Changing a minibinder against a peptidyl-prolyl cis-trans isomerase

The starting design was a 65-residue minibinder with two helices joined by a long loop. Its helices lay against a helical region of the target, a peptidyl-prolyl cis-trans isomerase, while its loop reached into a largely aromatic pocket. All structures and binding outcomes here were computed, and none was tested experimentally.

Target sequence: MKQHRLAAAVALVGLVLAGCDQQASSPELKTPAQKASYGIGLNMGKSLAQEGMEDLDSKAVALGIEDAVGKKEQRIKDEELVEAFTSLQKRAEERLAKASEEAASAGKKFLEENAKKPGVVTTASGLQYEVVKKADGPQPKPTDVVTVHYEGKLIDGKVFDSSVERGSPIDLPVSGVIPGWVEGLQLMHVGEKYKLFIPAELAYGAQSPSPLIPANSVLVFDLELIAIKDPAQLQGDAPEAQAPAEAPAEAPAK

Starting binder: SEKLRKKARELAEYIGKKIEELEERLAFADYPFPRKNSGKYDKEELLAALSFYRPMYRFLQRLMQ

In silico complex, binder last:
Amino acid sequence: MKQHRLAAAVALVGLVLAGCDQQASSPELKTPAQKASYGIGLNMGKSLAQEGMEDLDSKAVALGIEDAVGKKEQRIKDEELVEAFTSLQKRAEERLAKASEEAASAGKKFLEENAKKPGVVTTASGLQYEVVKKADGPQPKPTDVVTVHYEGKLIDGKVFDSSVERGSPIDLPVSGVIPGWVEGLQLMHVGEKYKLFIPAELAYGAQSPSPLIPANSVLVFDLELIAIKDPAQLQGDAPEAQAPAEAPAEAPAK
Amino acid sequence: SEKLRKKARELAEYIGKKIEELEERLAFADYPFPRKNSGKYDKEELLAALSFYRPMYRFLQRLMQ
């Protein structure tokens, strides 16, 4: 074993040295280890982009990994690392704040223009809606569970979620949704279709819920109210059980 | 030094809040968007973000000693 390992190591070193005429150079994505390493980097990169850290130096990250694995001494003093992390965080926050301001500005303009369209109603809360299909069914109450189809879009038309694409409606407690939906659902009758145009304050506000939805985004929903269910009829699914269903979300203006 | 420990503590407080926020999103990752505590997050992406912040937080904690 020891001689076999030494012979293999010498042969491997010899092949590398004889491979001075080799065609390949790093990085390669051929071995399982190379593919796994790429996958780790890809997942890290997606997360960093979401956190606004797009200017991270991938080669410097690789160097840090190599040094740590090789148990080498740290190249940058701790004081400099803390300062560098703080600077990176500040730039990321500035980038995200700029995107949020742009979304807010575009959203304000969109709602101002949309409020002028025939058929669009603006409520006291600032919710805007359009009745797409009328019906005579019952209206839900805040304590109800509703069955809906929906498709959610940004103001540029980009879809971020769709029950229609999933092929089945979904059950949602009225009091457990964003304030614009709480109000919108109670305006609807079973069998109706609405288009909701929801100011950020009645949606997710300054807290982005997903990379798909920038902070301070206006949301546009196509919403179909299919049915109203009694929460007591839900089997094994009592998610927002009655405990303070009147949590002080944005109460509809009266 | 004390200056380093103070700066590390300040950054650790921020990073700790980021970790708590991501852990909360992970708990609701399968919830549809109209819910208040919603986001259709890819759980792998949330876990990857946590794998970025948790080692940073531990590094900062060591410096606070």

Each mutant was built on, and compared with, the best design so far, called the parent.

The variant with Lys18 to Leu, Phe33 to Tyr and Tyr53 to Leu was predicted to bind more weakly than the parent. It could not be placed reliably on the target. Lys18 and Tyr53, on opposite helices, had held target Glu51 through a salt bridge and a hydrogen bond. Leucine can make neither, which may have mattered more than altering loop residue 33 in the pocket.

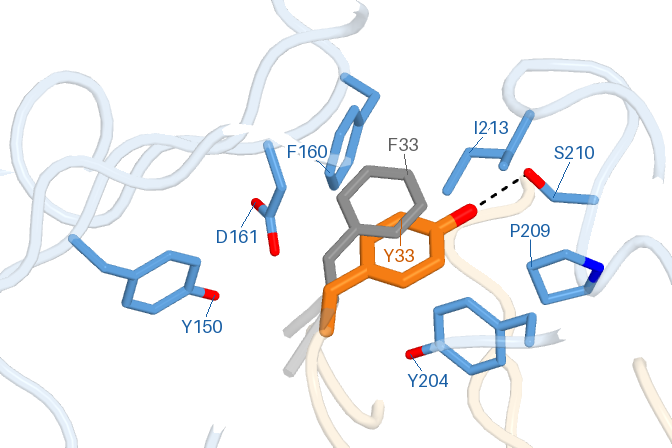
Binder Phe33 to Tyr near target Phe160, Asp161 and Tyr204, with the old side chain gray, the new one orange and target residues blue. In every panel, a dashed line is a polar contact in that particular model; the text follows the consensus of the predictions, so the two can differ.

Upon changing Tyr41 to Trp and Ala48 to Glu, the complex was predicted to form about as readily. Loop residue Tyr41 had rested on target Pro209, Ser210 and Pro211, and Ala48 in the second helix on target Asn43. No dependable pose emerged, so contacts could not explain the tie.

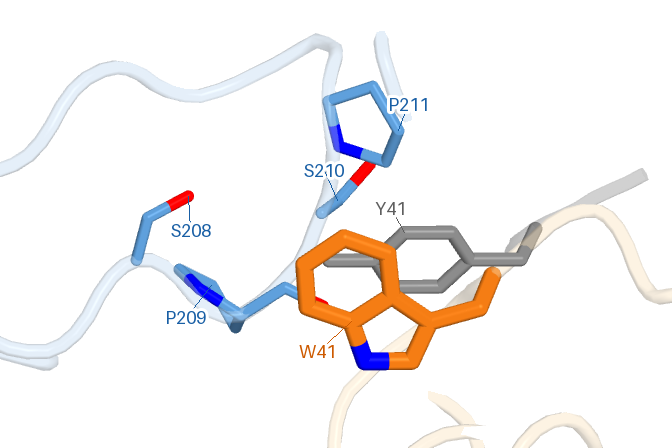
Binder Tyr41 to Trp beside target Ser208 through Pro211.

Carrying Tyr41 to Phe and Tyr53 to Phe, the binder was expected to attach about as firmly. Phe41 kept the packing on target Pro209 through Pro211, and Phe53 lay against target Glu51 and Met53. The hydroxyls' hydrogen bonds were gone, so the rings seemed to matter more, although a new salt bridge from binder Arg25 to Glu51 may have compensated.

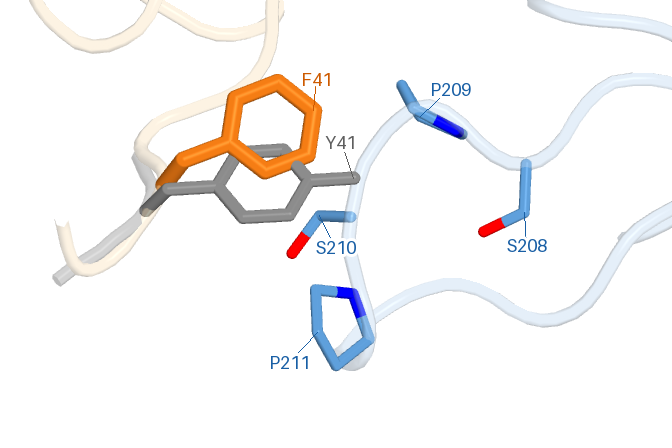
Binder Tyr41 to Phe with target Pro209, Ser210 and Pro211.

The short version for Leu4 to Val, Pro34 to Ala and Tyr53 to Glu: worse predicted binding. The pose was uncertain. Leu4 in the first helix had touched target Asp78, Glu79 and Val82, while Pro34 had nestled against target Leu172, Val177 and Trp181. Alanine would fill less of that hollow and loosen the loop, and Glu53 could repel target Glu51.

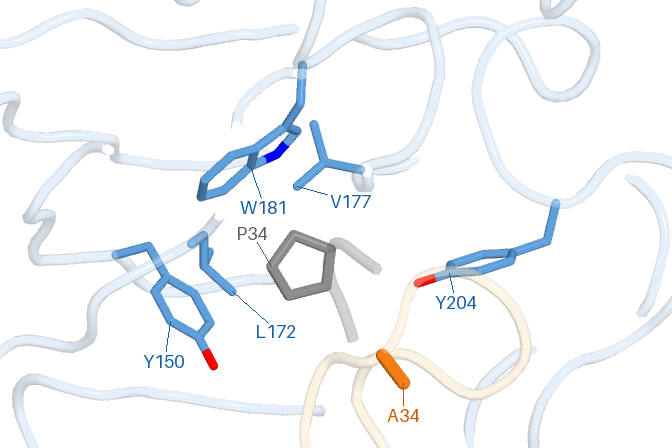
Binder Pro34 to Ala, overlaid on the parent's pose, near target Leu172, Val177 and Trp181.

The Phe33 to Tyr and Tyr53 to Phe variant was no different from the parent in predicted binding. Tyr33 stayed against target Phe160 and Ile213 and added a hydrogen bond to target Ser210, while Phe53 again traded its hydrogen bond for packing on target Met53. Tyrosine apparently fitted the pocket, pointing to the leucines as the likelier problem in the first mutant.

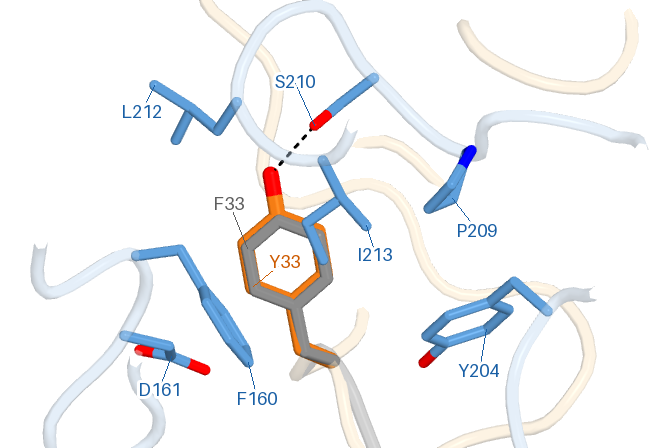
Binder Phe33 to Tyr among target Phe160, Tyr204, Ser210 and Ile213.

With Leu4 to Ile, Arg25 to Ser and Glu45 to Met, the modelled complex formed about as readily. The binder shifted, and Ile4 touched only target Glu79. Ser25 in the first helix lost arginine's hydrogen bond to the target Ser208 backbone. Met45 in the second helix leaned on target Gln50, replacing hydrogen bonds to it and Ser47. Those polar links appeared dispensable.

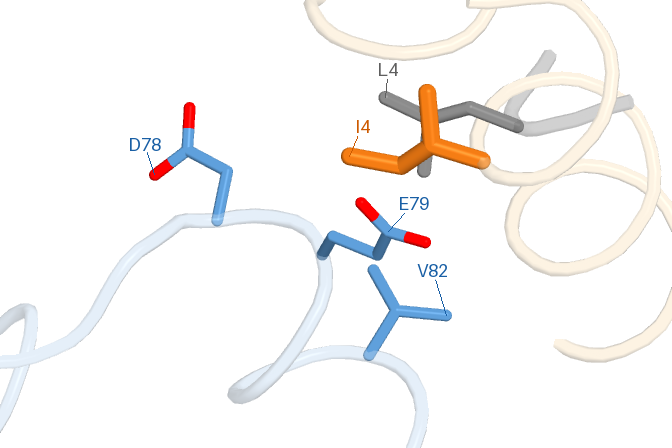
Binder Leu4 to Ile beside target Asp78, Glu79 and Val82.

Given Leu11 to Phe, Arg35 to Tyr and Lys36 to Arg, the binder was predicted to hold on equally firmly. Phe11 in the first helix added target Thr86 to its contacts with Phe85 and Gln89. In the loop, Tyr35 gained target Leu172, and Arg36 hydrogen-bonded to the target backbone at Ser175 and Val177. Losses elsewhere, including binder Tyr53's bond to target Glu51, may have offset these gains.

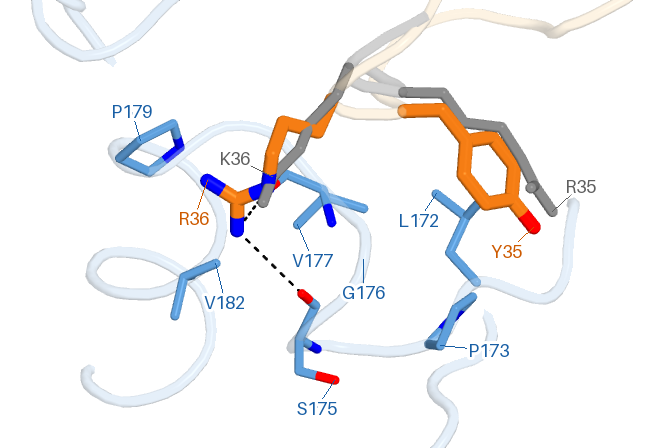
Binder Arg35 to Tyr and Lys36 to Arg near target Leu172, Pro173, Ser175 and Val177.

For Leu11 to Lys and Tyr14 to Lys, the prediction was worse binding. No convincing placement was found. These first-helix residues had covered target Phe85, Gln89 and Glu93. Lys14 might have paired with Glu93, but a charge at position 11 would probably be costly to bury against Phe85.

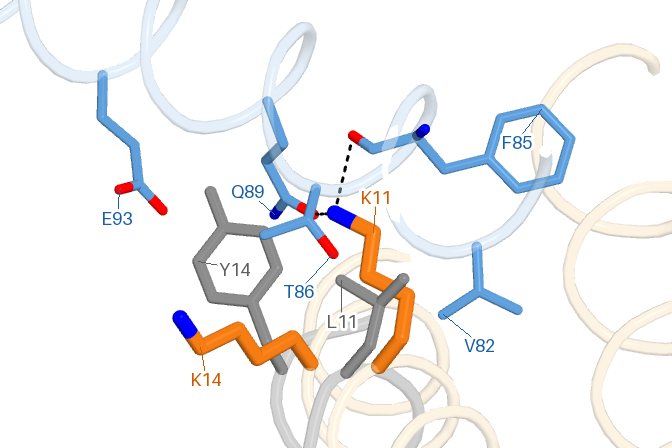
Binder Leu11 to Lys and Tyr14 to Lys facing target Phe85, Gln89 and Glu93.

The mutant combining Leu22 to Phe, Phe33 to Met and Pro34 to Met was a weaker predicted binder. Its position was unresolved. Leu22 in the first helix had only grazed target Glu51, whereas Phe33 and Pro34 had filled the pocket. Flexible methionines may have held the loop's shape less well.

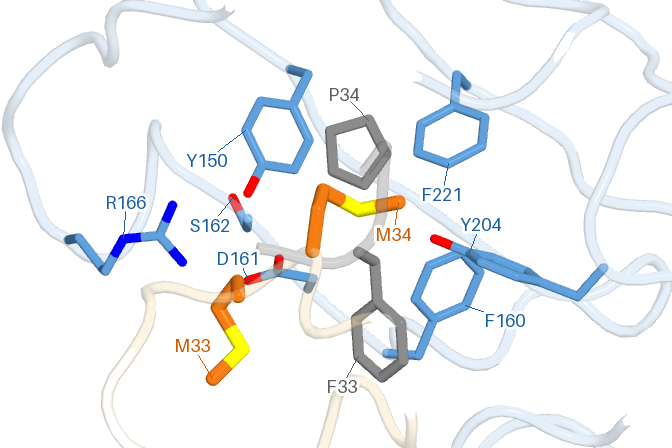
Binder Phe33 to Met and Pro34 to Met, overlaid on the parent's pose, near target Tyr150, Phe160 and Tyr204.

After Arg25 to Glu, Phe52 to Tyr and Phe59 to Met, the complex was expected to form less readily. Its geometry was uncertain. In the second helix, Phe52 had covered target Leu48 and Met53, and Phe59 target Asp78, Leu81 and Phe85. A hydroxyl on one ring and loss of the other could spoil this mostly greasy packing. Serine had been tolerated at 25, so any harm there probably came from the negative charge.

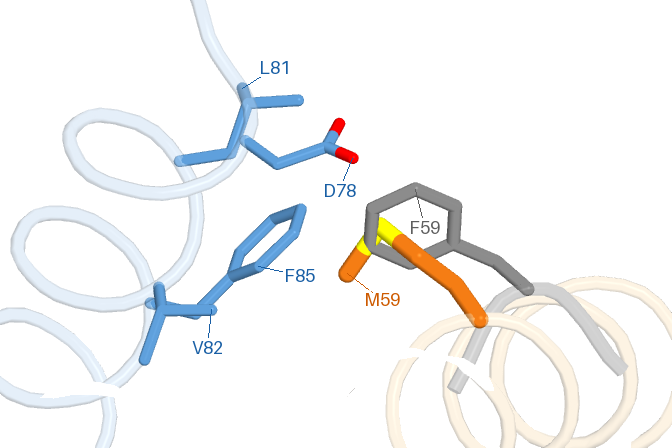
Binder Phe59 to Met near target Asp78, Leu81, Val82 and Phe85.

Carrying Lys7 to Val and Pro34 to Val, the binder was predicted to attach less firmly. It found no well-defined pose. Valine could not reproduce the salt bridge from first-helix Lys7 to target Glu83. Nor could it restrain the loop as proline does, which may have helped align residue 34's backbone hydrogen bond with target Ile178.

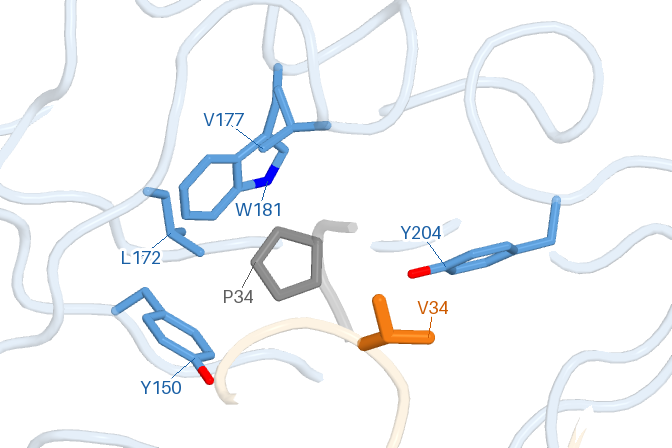
Binder Pro34 to Val, overlaid on the parent's pose, near target Leu172, Val177 and Trp181.

The short version for Tyr14 to Arg and Glu45 to Gln: much better predicted binding. Arg14 turned tyrosine's hydrogen bond with target Glu93 into a salt bridge and lay along target Lys90 despite their like charges. Gln45 gave up the bonds to target Ser47 and Gln50 and packed on target Lys46. Binder Arg25 also paired with target Glu51. Better charge matching to an acidic surface was a plausible cause, though neither change was tested alone. This mutant became the parent.

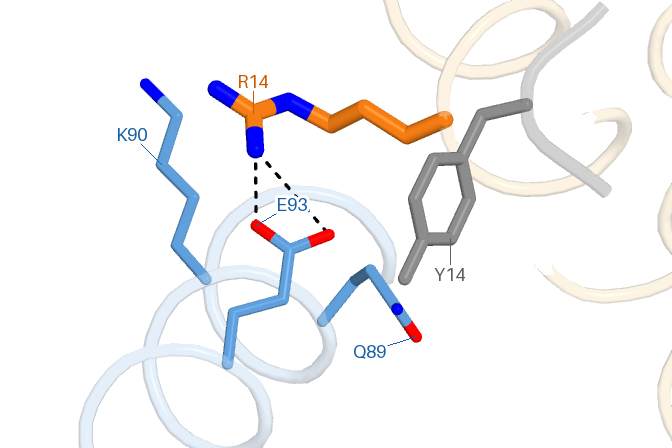
Binder Tyr14 to Arg with target Gln89, Lys90 and Glu93.

The variant adding Glu21 to Ile, Glu24 to Tyr and Phe59 to Trp was a stronger predicted binder. The pose shifted, and first-helix positions 21 and 24, previously almost idle, met the target's C-terminal tail: Ile21 at Pro248 and Glu250, Tyr24 at Ala247 and Pro248. Trp59 kept phenylalanine's contacts and also reached target Leu6 and Val82. Broader nonpolar packing and less negative charge probably both helped, and all three changes were carried forward.

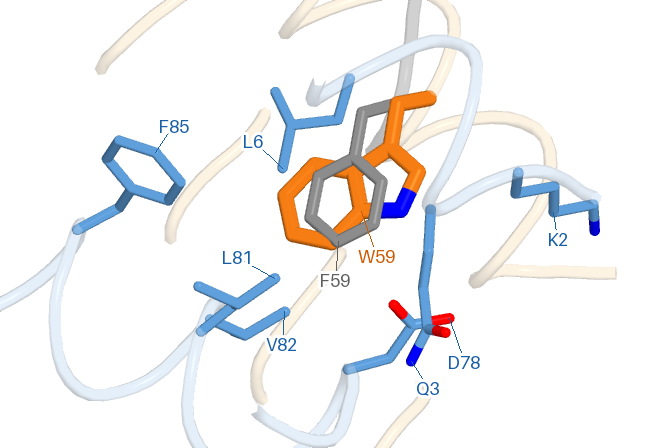
Binder Phe59 to Trp against target Leu6, Asp78, Leu81, Val82 and Phe85.

Upon changing Tyr31 to Leu and Trp59 to Lys, the complex was predicted to form far less readily. Loop residue Tyr31 had only brushed target Pro239 through Gln242, and Leu31 made no lasting contact. Lys59 formed a salt bridge with target Asp78 but abandoned the packing on Leu81, Val82 and Phe85. An exposed ion pair was probably a poor substitute for that large ring.

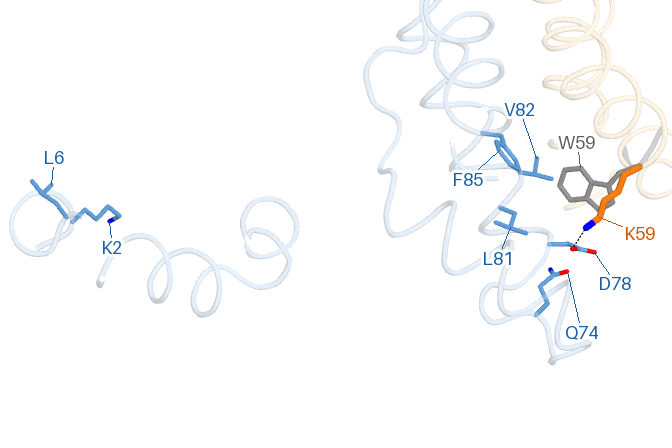
Binder Trp59 to Lys near target Asp78, Leu81 and Phe85.

With Lys7 to Arg and Tyr24 to Glu, the binder was expected to attach less firmly. Arg7 preserved the packing and salt bridge with target Glu83. Glu24, however, lost target Ala247 and Pro248, and binder Glu20 and Ile21 let go of the tail too. Restoring an acid beside that glutamate-rich stretch seemed the likelier cause.

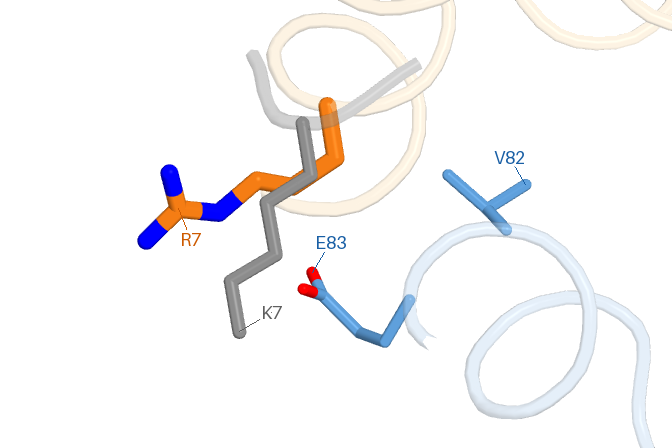
Binder Lys7 to Arg beside target Val82 and Glu83.

For Phe33 to Val and Arg35 to Tyr, the prediction was better binding. Val33 lost target Asp161 and Ile213 but kept Phe160, Tyr204 and Pro209 and gained Phe221. Tyr35 retained the contact with target Pro173 and the backbone bond to Tyr204, adding packing on Leu172 and Pro239. A compact branched residue may have seated the loop better, with the ring covering nearby nonpolar surface. Tyr35 had earlier appeared in a neutral mutant, so its own contribution stayed unclear. Both changes were kept.

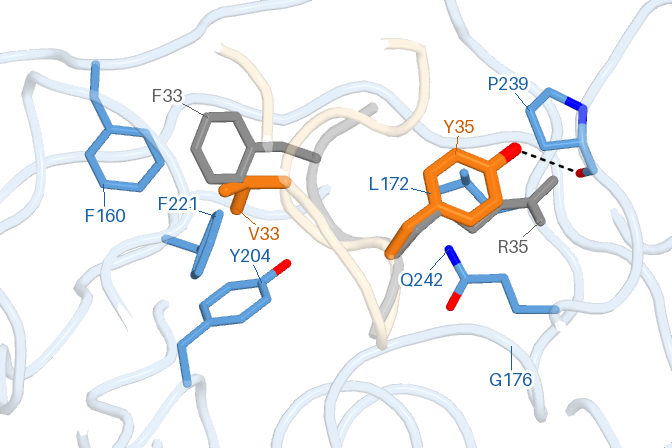
Binder Phe33 to Val and Arg35 to Tyr among target Phe160, Leu172, Tyr204, Phe221 and Pro239.

That mutant was the best overall, with a confidently modelled interface and far better predicted binding than the start. It carried Arg14, Ile21, Tyr24, Val33, Tyr35, Gln45 and Trp59.

Final binder: SEKLRKKARELAERIGKKIEILEYRLAFADYPVPYKNSGKYDKEQLLAALSFYRPMYRWLQRLMQ

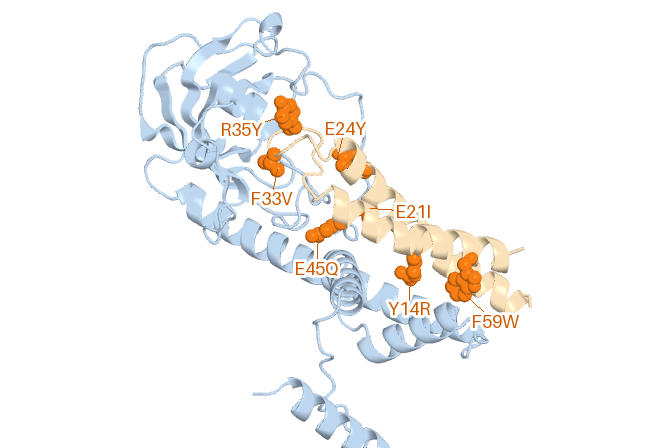
The final complex, with the target pale blue, the binder pale orange and side chains that differ from the start as orange spheres.

In the binder's loop, the predictions favored Val33, Pro34 and Tyr35 against the target pocket around Phe160, Leu172, Trp181 and Tyr204. Aromatic rings also fitted at 33, whereas every mutant replacing Pro34 fared worse, always alongside other changes. On the helices, they favored nonpolar residues at 11 and 52 and a large aromatic at 59, covering target Phe85, Leu48 and Leu81. Positions 41 and 53 kept rings but did not seem to need hydroxyls.

Around that core, the predictions favored positive binder residues facing target acids: 7 at Glu83, 14 at Glu93, and 18 and 25 at Glu51. They also favored neutral Gln45, and Ile21 and Tyr24 against the tail, although that tail is probably flexible and its contacts less certain. The changes to avoid, judging from these combined mutants, were lysine at 11 or 59, glutamate at 24, 25 or 53, and loss of the proline at 34.